The target is a DUF1330 domain-containing protein from an unclassified Georgenia: MTTYVIARIREIMDPDRFDEYRTGMPAALAQYGGRYLVRGALEDVAEGGEPERIAVIEFPSREAADTFWNSEEYTALRNLREGATIVQIGIVDGVMPQP

The starting design is an 83-residue minibinder: MSEEQEKKRKYLKRILRDVMEEAGEKGVEFKEEFREVVALRAALSKAPFTEEKFEKLVEKVEKVREKIKEKIEEAEEGEENGN

Structure prediction before any mutation:
Amino acid sequence: MTTYVIARIREIMDPDRFDEYRTGMPAALAQYGGRYLVRGALEDVAEGGEPERIAVIEFPSREAADTFWNSEEYTALRNLREGATIVQIGIVDGVMPQP
Amino acid sequence: MSEEQEKKRKYLKRILRDVMEEAGEKGVEFKEEFREVVALRAALSKAPFTEEKFEKLVEKVEKVREKIKEKIEEAEEGEENGN
């Protein structure tokens, strides 16, 4: 089952540390079969709230996402991001396309 | 900090990024080196440096970059031999 990691970055208090986190993420993801599908600012808010940065990462399975999340690579990057941002990160399974 | 040191600092961060991205794209396993690259880029962001501290950082950057390049080359050689 395809699994998605969805991040909403609500505030960036330390842009330099956040930039280092962002720079390392693609290489770390690739080692676990992950890839970004969405990465950037919401440019058009159709309803509710203010613009914010969104990331959507696709993994081939829940197991792959869990393994990445506990990996040495992600741990190093998480240490950069802690205290540098206010963020909500969630993991959710995809749905099957409906006819 | 001199303008030359600042230019070199930015260059070192760029070459670390480039080699890390290449290794990732090629599927090369480099967990220990990945952690070191992350640490070195963070350290390079905390200017200014004494000359001594900066030279130590330069040495570390060169060493880890070489290690990663060797792993990339080994993966490419194995790919050529294995077809």

The site on the target is helical. It offers small or nonpolar residues (G24, A27, A28, L77, L80), polar ones (T23, Q31, Y32) and acidic ones (D16, E20, E72, E73). None of these binders was made or tested, so all structures and outcomes are predictions. Below, residues belong to the binder unless marked as the target's.

## Step 1: Along helix 2

K31 rests against target E73, R35 forms a salt bridge with target E72, and S45 grazes target E20. What does K31H+R35I+S45K do?

Predicted affinity is higher, and this becomes the working design. H31 hydrogen-bonds to target Q31 and E73 and lies against target Y32, while F30 gains a backbone hydrogen bond to target Q31. I35 trades the salt bridge for packing against target E72 and E73, and K45 only brushes target D16 and R17. The new hydrogen bonds plausibly contribute, though no mutation is isolated.

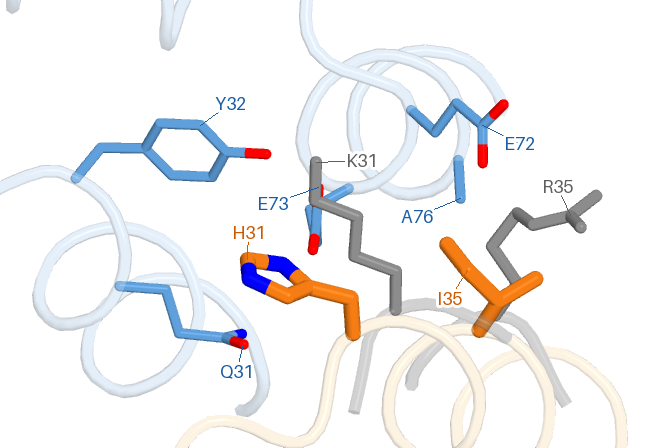
K31H+R35I beside target Q31, Y32, E72 and E73, with old side chains gray, new ones orange and target residues blue. Here and below, any dashes link polar atoms that lie close in one sampled model; the text goes by what most predictions agree on, which may be fewer bonds.

## Step 2: Across two helices

K13 pairs with target E20, M20 covers target T23, G24 and A27, and I35 meets target E72 and E73. How does K13Q+M20A+I35V fare?

The calculation strongly disfavors it and finds no reliable bound arrangement. Removing a charge while trimming two nonpolar side chains may give up too much interface.

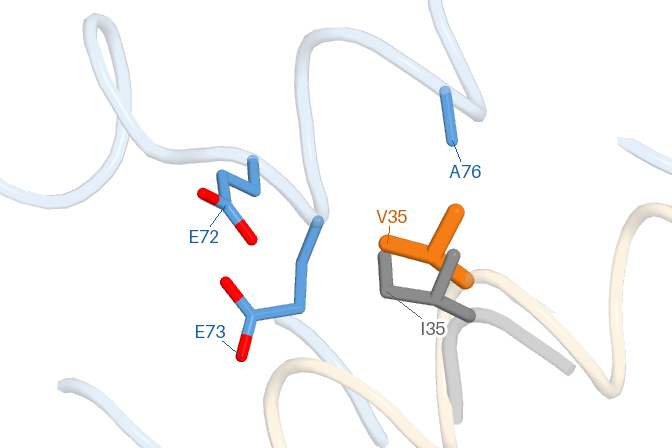
I35V beside target E72, E73 and A76.

## Step 3: Positions 17 and 69

R17 leans on target T23, while K69 in helix 3 has no lasting target contact. Does R17K+K69L matter?

It is expected to help, and both mutations are kept. K17 still meets target T23, L69 makes no steady contact, and K13 loses its salt bridge to target E20. These contacts do not explain the gain.

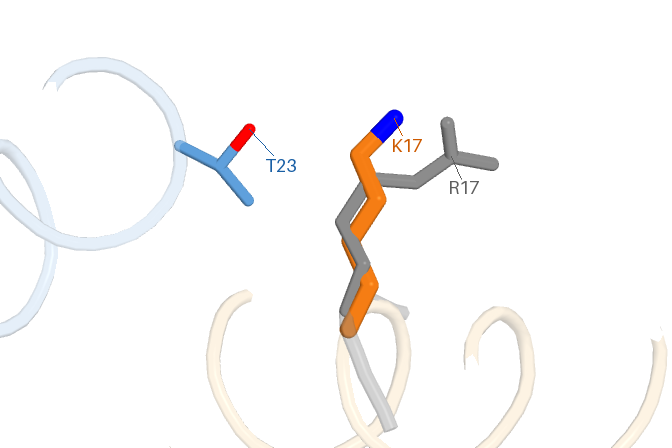
R17K beside target T23.

## Step 4: Leucine and two rings

K17 contacts target T23, H31 hydrogen-bonds to target Q31 and E73, and K45 skims target D16. What follows from K17L+H31F+K45Y?

Predicted affinity is far lower, and the binder's placement is uncertain. Phenylalanine cannot make histidine's side-chain hydrogen bonds, which is one possible cause.

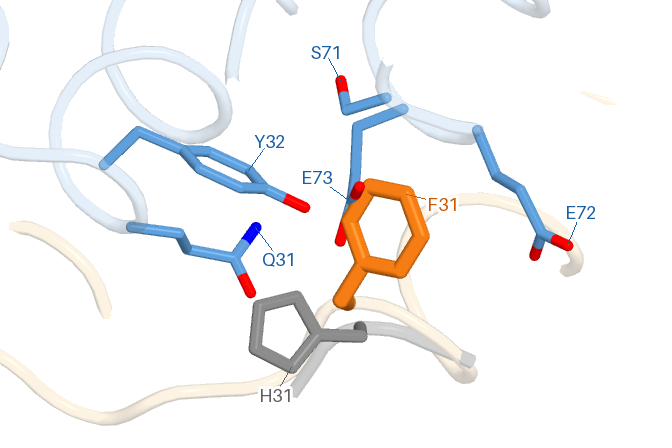
H31F overlaid on the earlier pose, near target Q31, Y32 and E73.

## Step 5: Helix 1 and the loop

K13 now lacks a steady target partner, and loop residue E29 grazes target Q31. What about K13M+E29D?

The calculation favors the pair, which joins the working design. M13 and D29 only brush target E20 and Q31, respectively, but K45 now lies against target E20 and forms a salt bridge. The benefit may therefore be indirect.

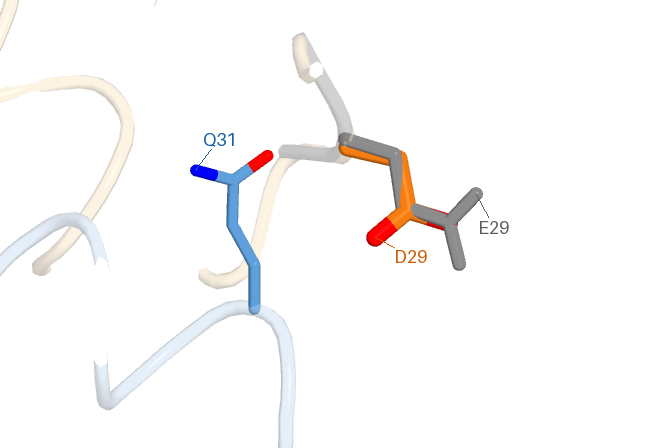
E29D beside target Q31.

## Step 6: Positions 30, 31 and 38

F30 holds target Q31 through packing and a backbone hydrogen bond, H31 links target Q31 and E73, and V38 touches target L80. Where does F30Y+H31D+V38I lead?

It is expected to hurt greatly, and no dependable complex emerges. Aspartate near target E73 may be repelled, and the two larger side chains may also fit poorly.

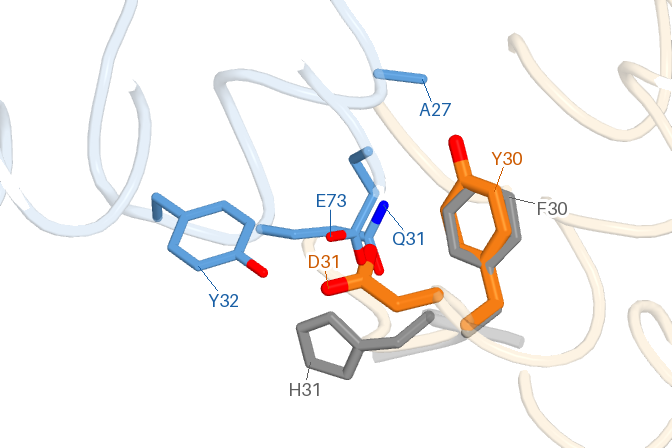
F30Y+H31D overlaid on the earlier pose, near target A27, Q31, Y32 and E73.

## Step 7: Threonine and two leucines

M20 lies over target T23 and G24, D29 skims target Q31, and F34 spans target G24, A27, A28, E73 and L77. How does M20T+D29L+F34L compare?

Predicted affinity falls steeply, leaving the binding geometry unresolved. Shrinking two side chains that share target G24 could leave this surface poorly covered.

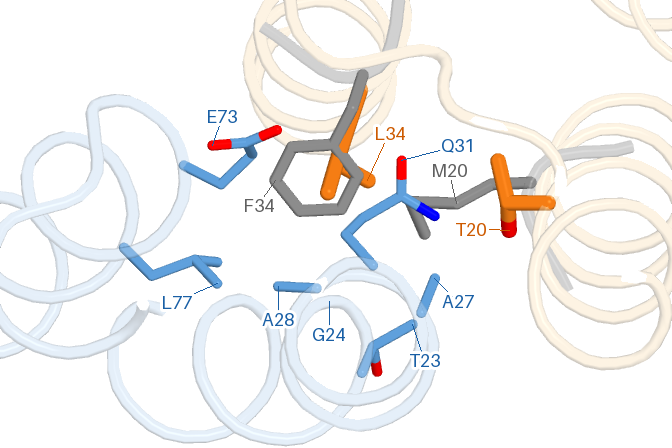
M20T+F34L among target T23, G24, A27, A28 and L77.

## Step 8: Neighbors in helix 2

F34 covers the patch around target A27 and L77, and I35 adjoins target E72 and E73. What happens with F34E+I35Y?

The calculation heavily disfavors it and cannot place the binder reliably. Glutamate probably suits neither the nonpolar patch nor nearby target E73, though tyrosine's bulk may contribute.

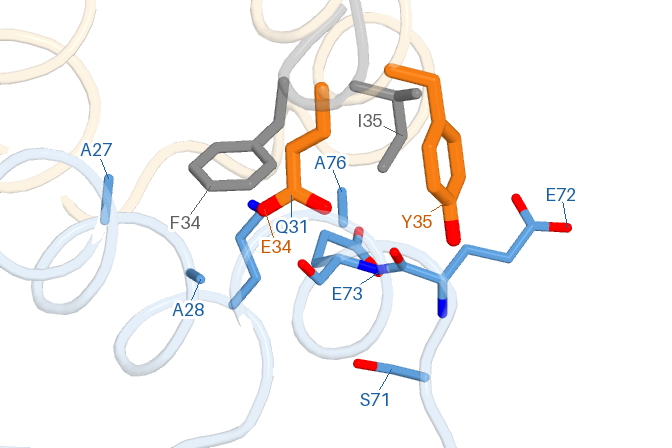
F34E+I35Y overlaid on the earlier pose, near target A27, A28, E72 and E73.

## Step 9: Positions 24 and 34

Binder G24 lightly touches target A27 and A30, while F34 reaches from target G24 to target L77. What does G24A+F34L change?

Predicted affinity is about the same, so the working design stays. L34 keeps target A27, A28 and E73 but loses target G24 and L77, and H31 loses a hydrogen bond to target Q31. Meanwhile A24, V38 and R41 settle against target A27, L77 and E20, respectively, and V28 gains a backbone hydrogen bond to target Q31. Gains and losses appear to cancel.

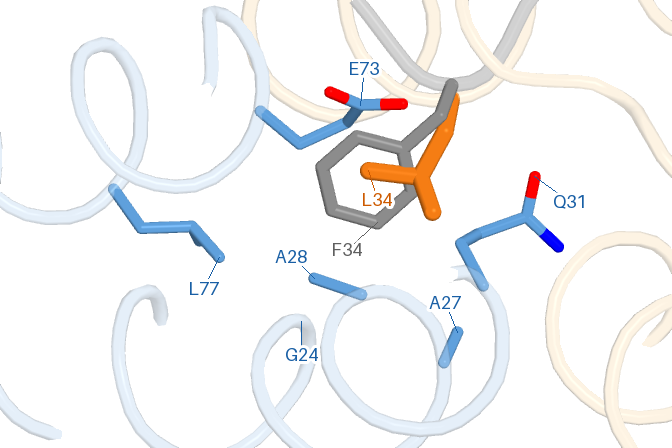
F34L among target G24, A27, A28, E73 and L77.

## Step 10: Positions 21, 30 and 34

E21 has no stable target contact, F30 rests on target Q31, and F34 covers the nonpolar patch. What comes of E21N+F30A+F34L?

It is expected to hurt badly, with no trustworthy placement. Losing both aromatic rings may remove too much packing.

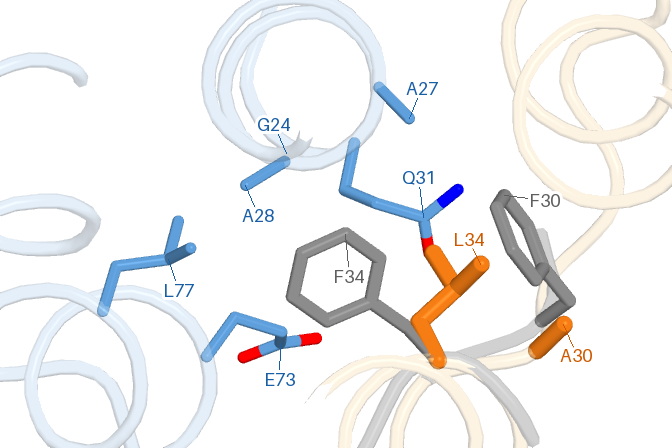
F30A+F34L near target A27, A28, Q31 and L77.

## Step 11: A ring and a proline

F34 sits on the same patch, and loop residue P48 has no regular target partner. How does F34L+P48G do?

Predicted affinity is lower. L34 again loses target G24 and L77, while V28, V38 and R41 gain the same contacts as in step 9. Leucine may need the extra packing from A24, or glycine may loosen the loop.

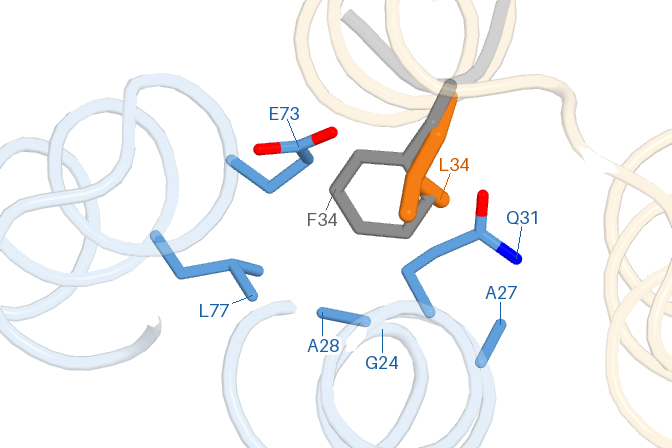
F34L beside target G24, A27, A28, E73 and L77.

## Step 12: Positions 30, 31 and 41

F30 and H31 both engage target Q31, and R41 forms a salt bridge with target E20. What is the effect of F30Q+H31L+R41K?

The calculation strongly disfavors it and leaves the complex uncertain. Lysine keeps the charge, so the lost ring at 30 and lost side-chain hydrogen bonds at 31 are suspects, but lysine's shorter reach could matter too.

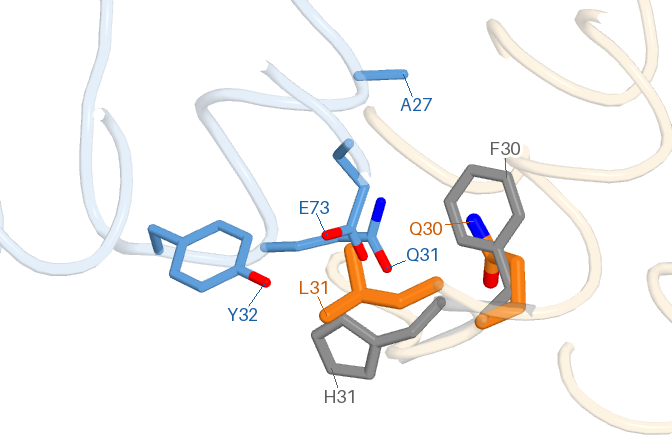
F30Q+H31L overlaid on the earlier pose, near target Q31, Y32 and E73.

## Step 13: Two acidic residues

Neither D18 in helix 1 nor the binder's own E73 in helix 3 steadily touches the target. Does D18E+E73K shift anything?

Predicted affinity is essentially unchanged, and the pair is not kept. Neither new residue engages the target, which probably explains why even a charge reversal is tolerated.

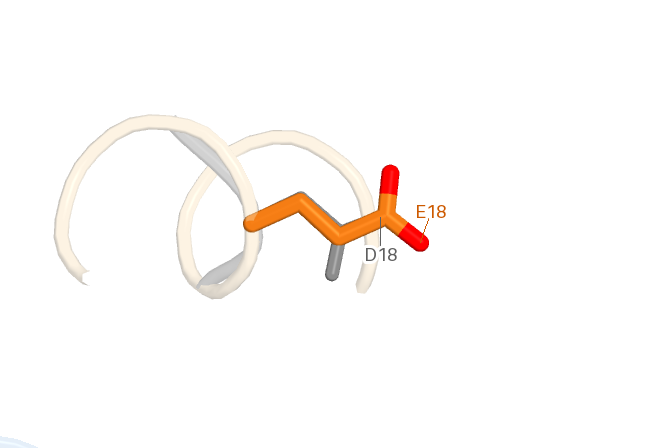
D18E, with no target residue close enough to draw.

## Step 14: Positions 20, 30 and 34

M20 meets target T23 and G24, F30 meets target Q31, and F34 covers the nonpolar patch. What about M20T+F30L+F34L?

Predicted affinity is much lower, with no clear binding mode. Three smaller side chains may be unable to fill the space between the proteins.

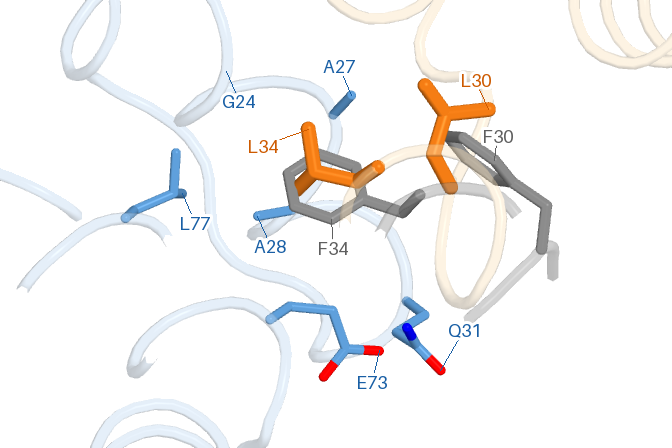
F30L+F34L near target G24, A27, Q31 and L77.

## Step 15: Valine and glutamine

Binder G24 skims target A27 and A30, and F30 lies against target Q31. How does G24V+F30Q turn out?

It is expected to hurt severely, and no convincing complex is found. Branched valine may crowd the target helix, while glutamine may not replace the ring's packing.

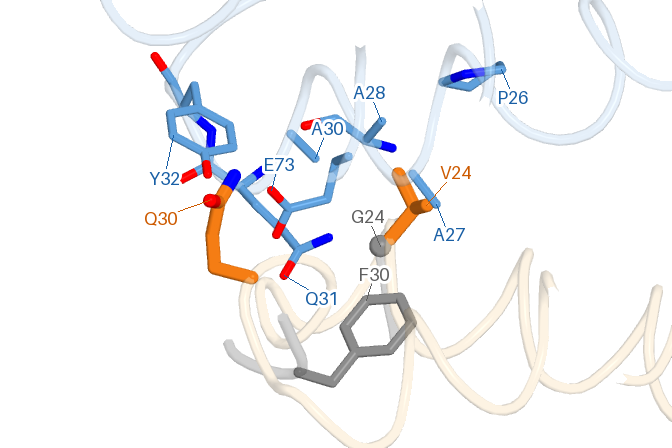
G24V+F30Q overlaid on the earlier pose, near target A27, A30 and Q31.

## Step 16: Positions 30 and 35

F30 contacts target Q31, and I35 contacts target E72 and E73. What does F30N+I35V bring?

Predicted affinity drops sharply. N30 hardly reaches target Q31, and H31 loses its packing and backbone hydrogen bond there. V35 now touches target E72 and A76. This suggests that F30 helps seat its neighbor, although the valine may share responsibility.

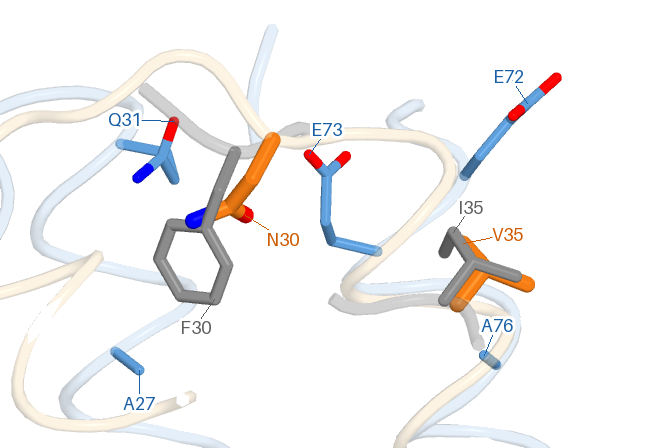
F30N+I35V near target Q31, E72, E73 and A76.

## Step 17: Leucine and glycine

F30 presses on target Q31, while K45 pairs with target E20. Which way does F30L+K45G go?

The calculation disfavors it by a wide margin and gives no reliable geometry. Glycine cannot form the salt bridge and may destabilize helix 2, while leucine lacks the ring's flat face.

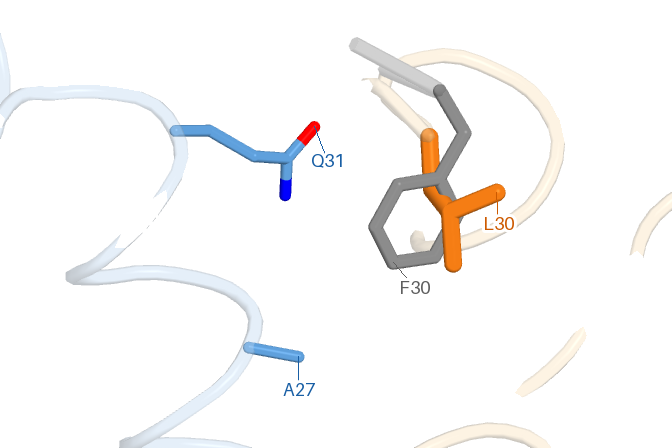
F30L beside target A27 and Q31.

## Step 18: Tyrosine and lysine

F30 sits against target Q31, and R41 bridges to target E20. What results from F30Y+R41K?

Predicted affinity is far lower, and the placement is unsettled. Ring and charge both survive, so the added hydroxyl, the loss of arginine's longer, forked side chain, or both may be responsible.

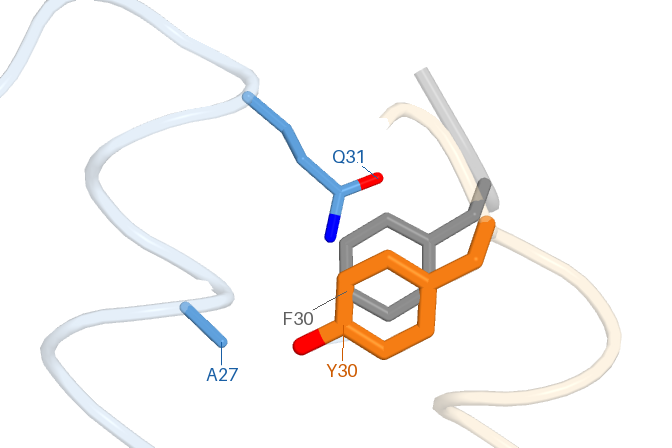
F30Y beside target A27 and Q31.

## What this target wants

The best design comes from step 5 and carries K13M+R17K+E29D+K31H+R35I+S45K+K69L. Its predicted affinity is far higher than the starting design's, and its interface is modelled with confidence.

Its sequence is: MSEEQEKKRKYLMRILKDVMEEAGEKGVDFHEEFIEVVALRAALKKAPFTEEKFEKLVEKVEKVREKILEKIEEAEEGEENGN

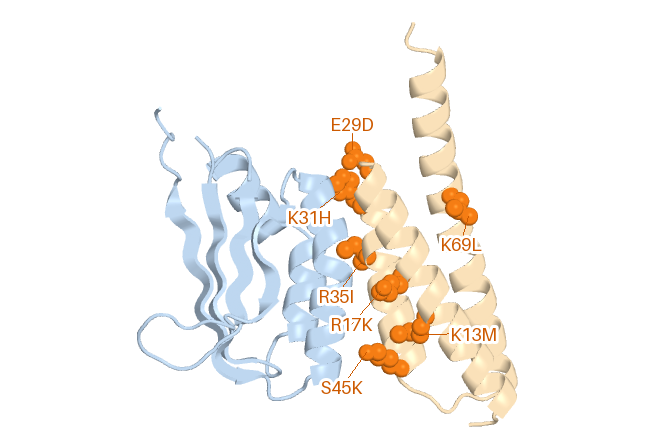
The final complex, with the target pale blue, the binder pale orange and side chains that differ from the start as orange spheres.

The predictions favor substantial nonpolar side chains over the target's small residues: M20 on target T23 and G24, and F34 across target G24, A27 and A28, reaching L77 on the target as well. Leucine at 34 breaks even only alongside G24A. K17, I35 and V38 supply further packing.

Around target Q31, they favor phenylalanine at 30 and a hydrogen-bonding histidine at 31, which also reaches target E73. Opposite target E20, they favor the positive charges of R41 and K45.

The calculations argue against shrinking M20, replacing F30 or H31, putting acids at 31 or 34 near target E73, and disturbing the salt bridges to target E20. Since every step combines mutations, each of these single-position preferences remains an inference.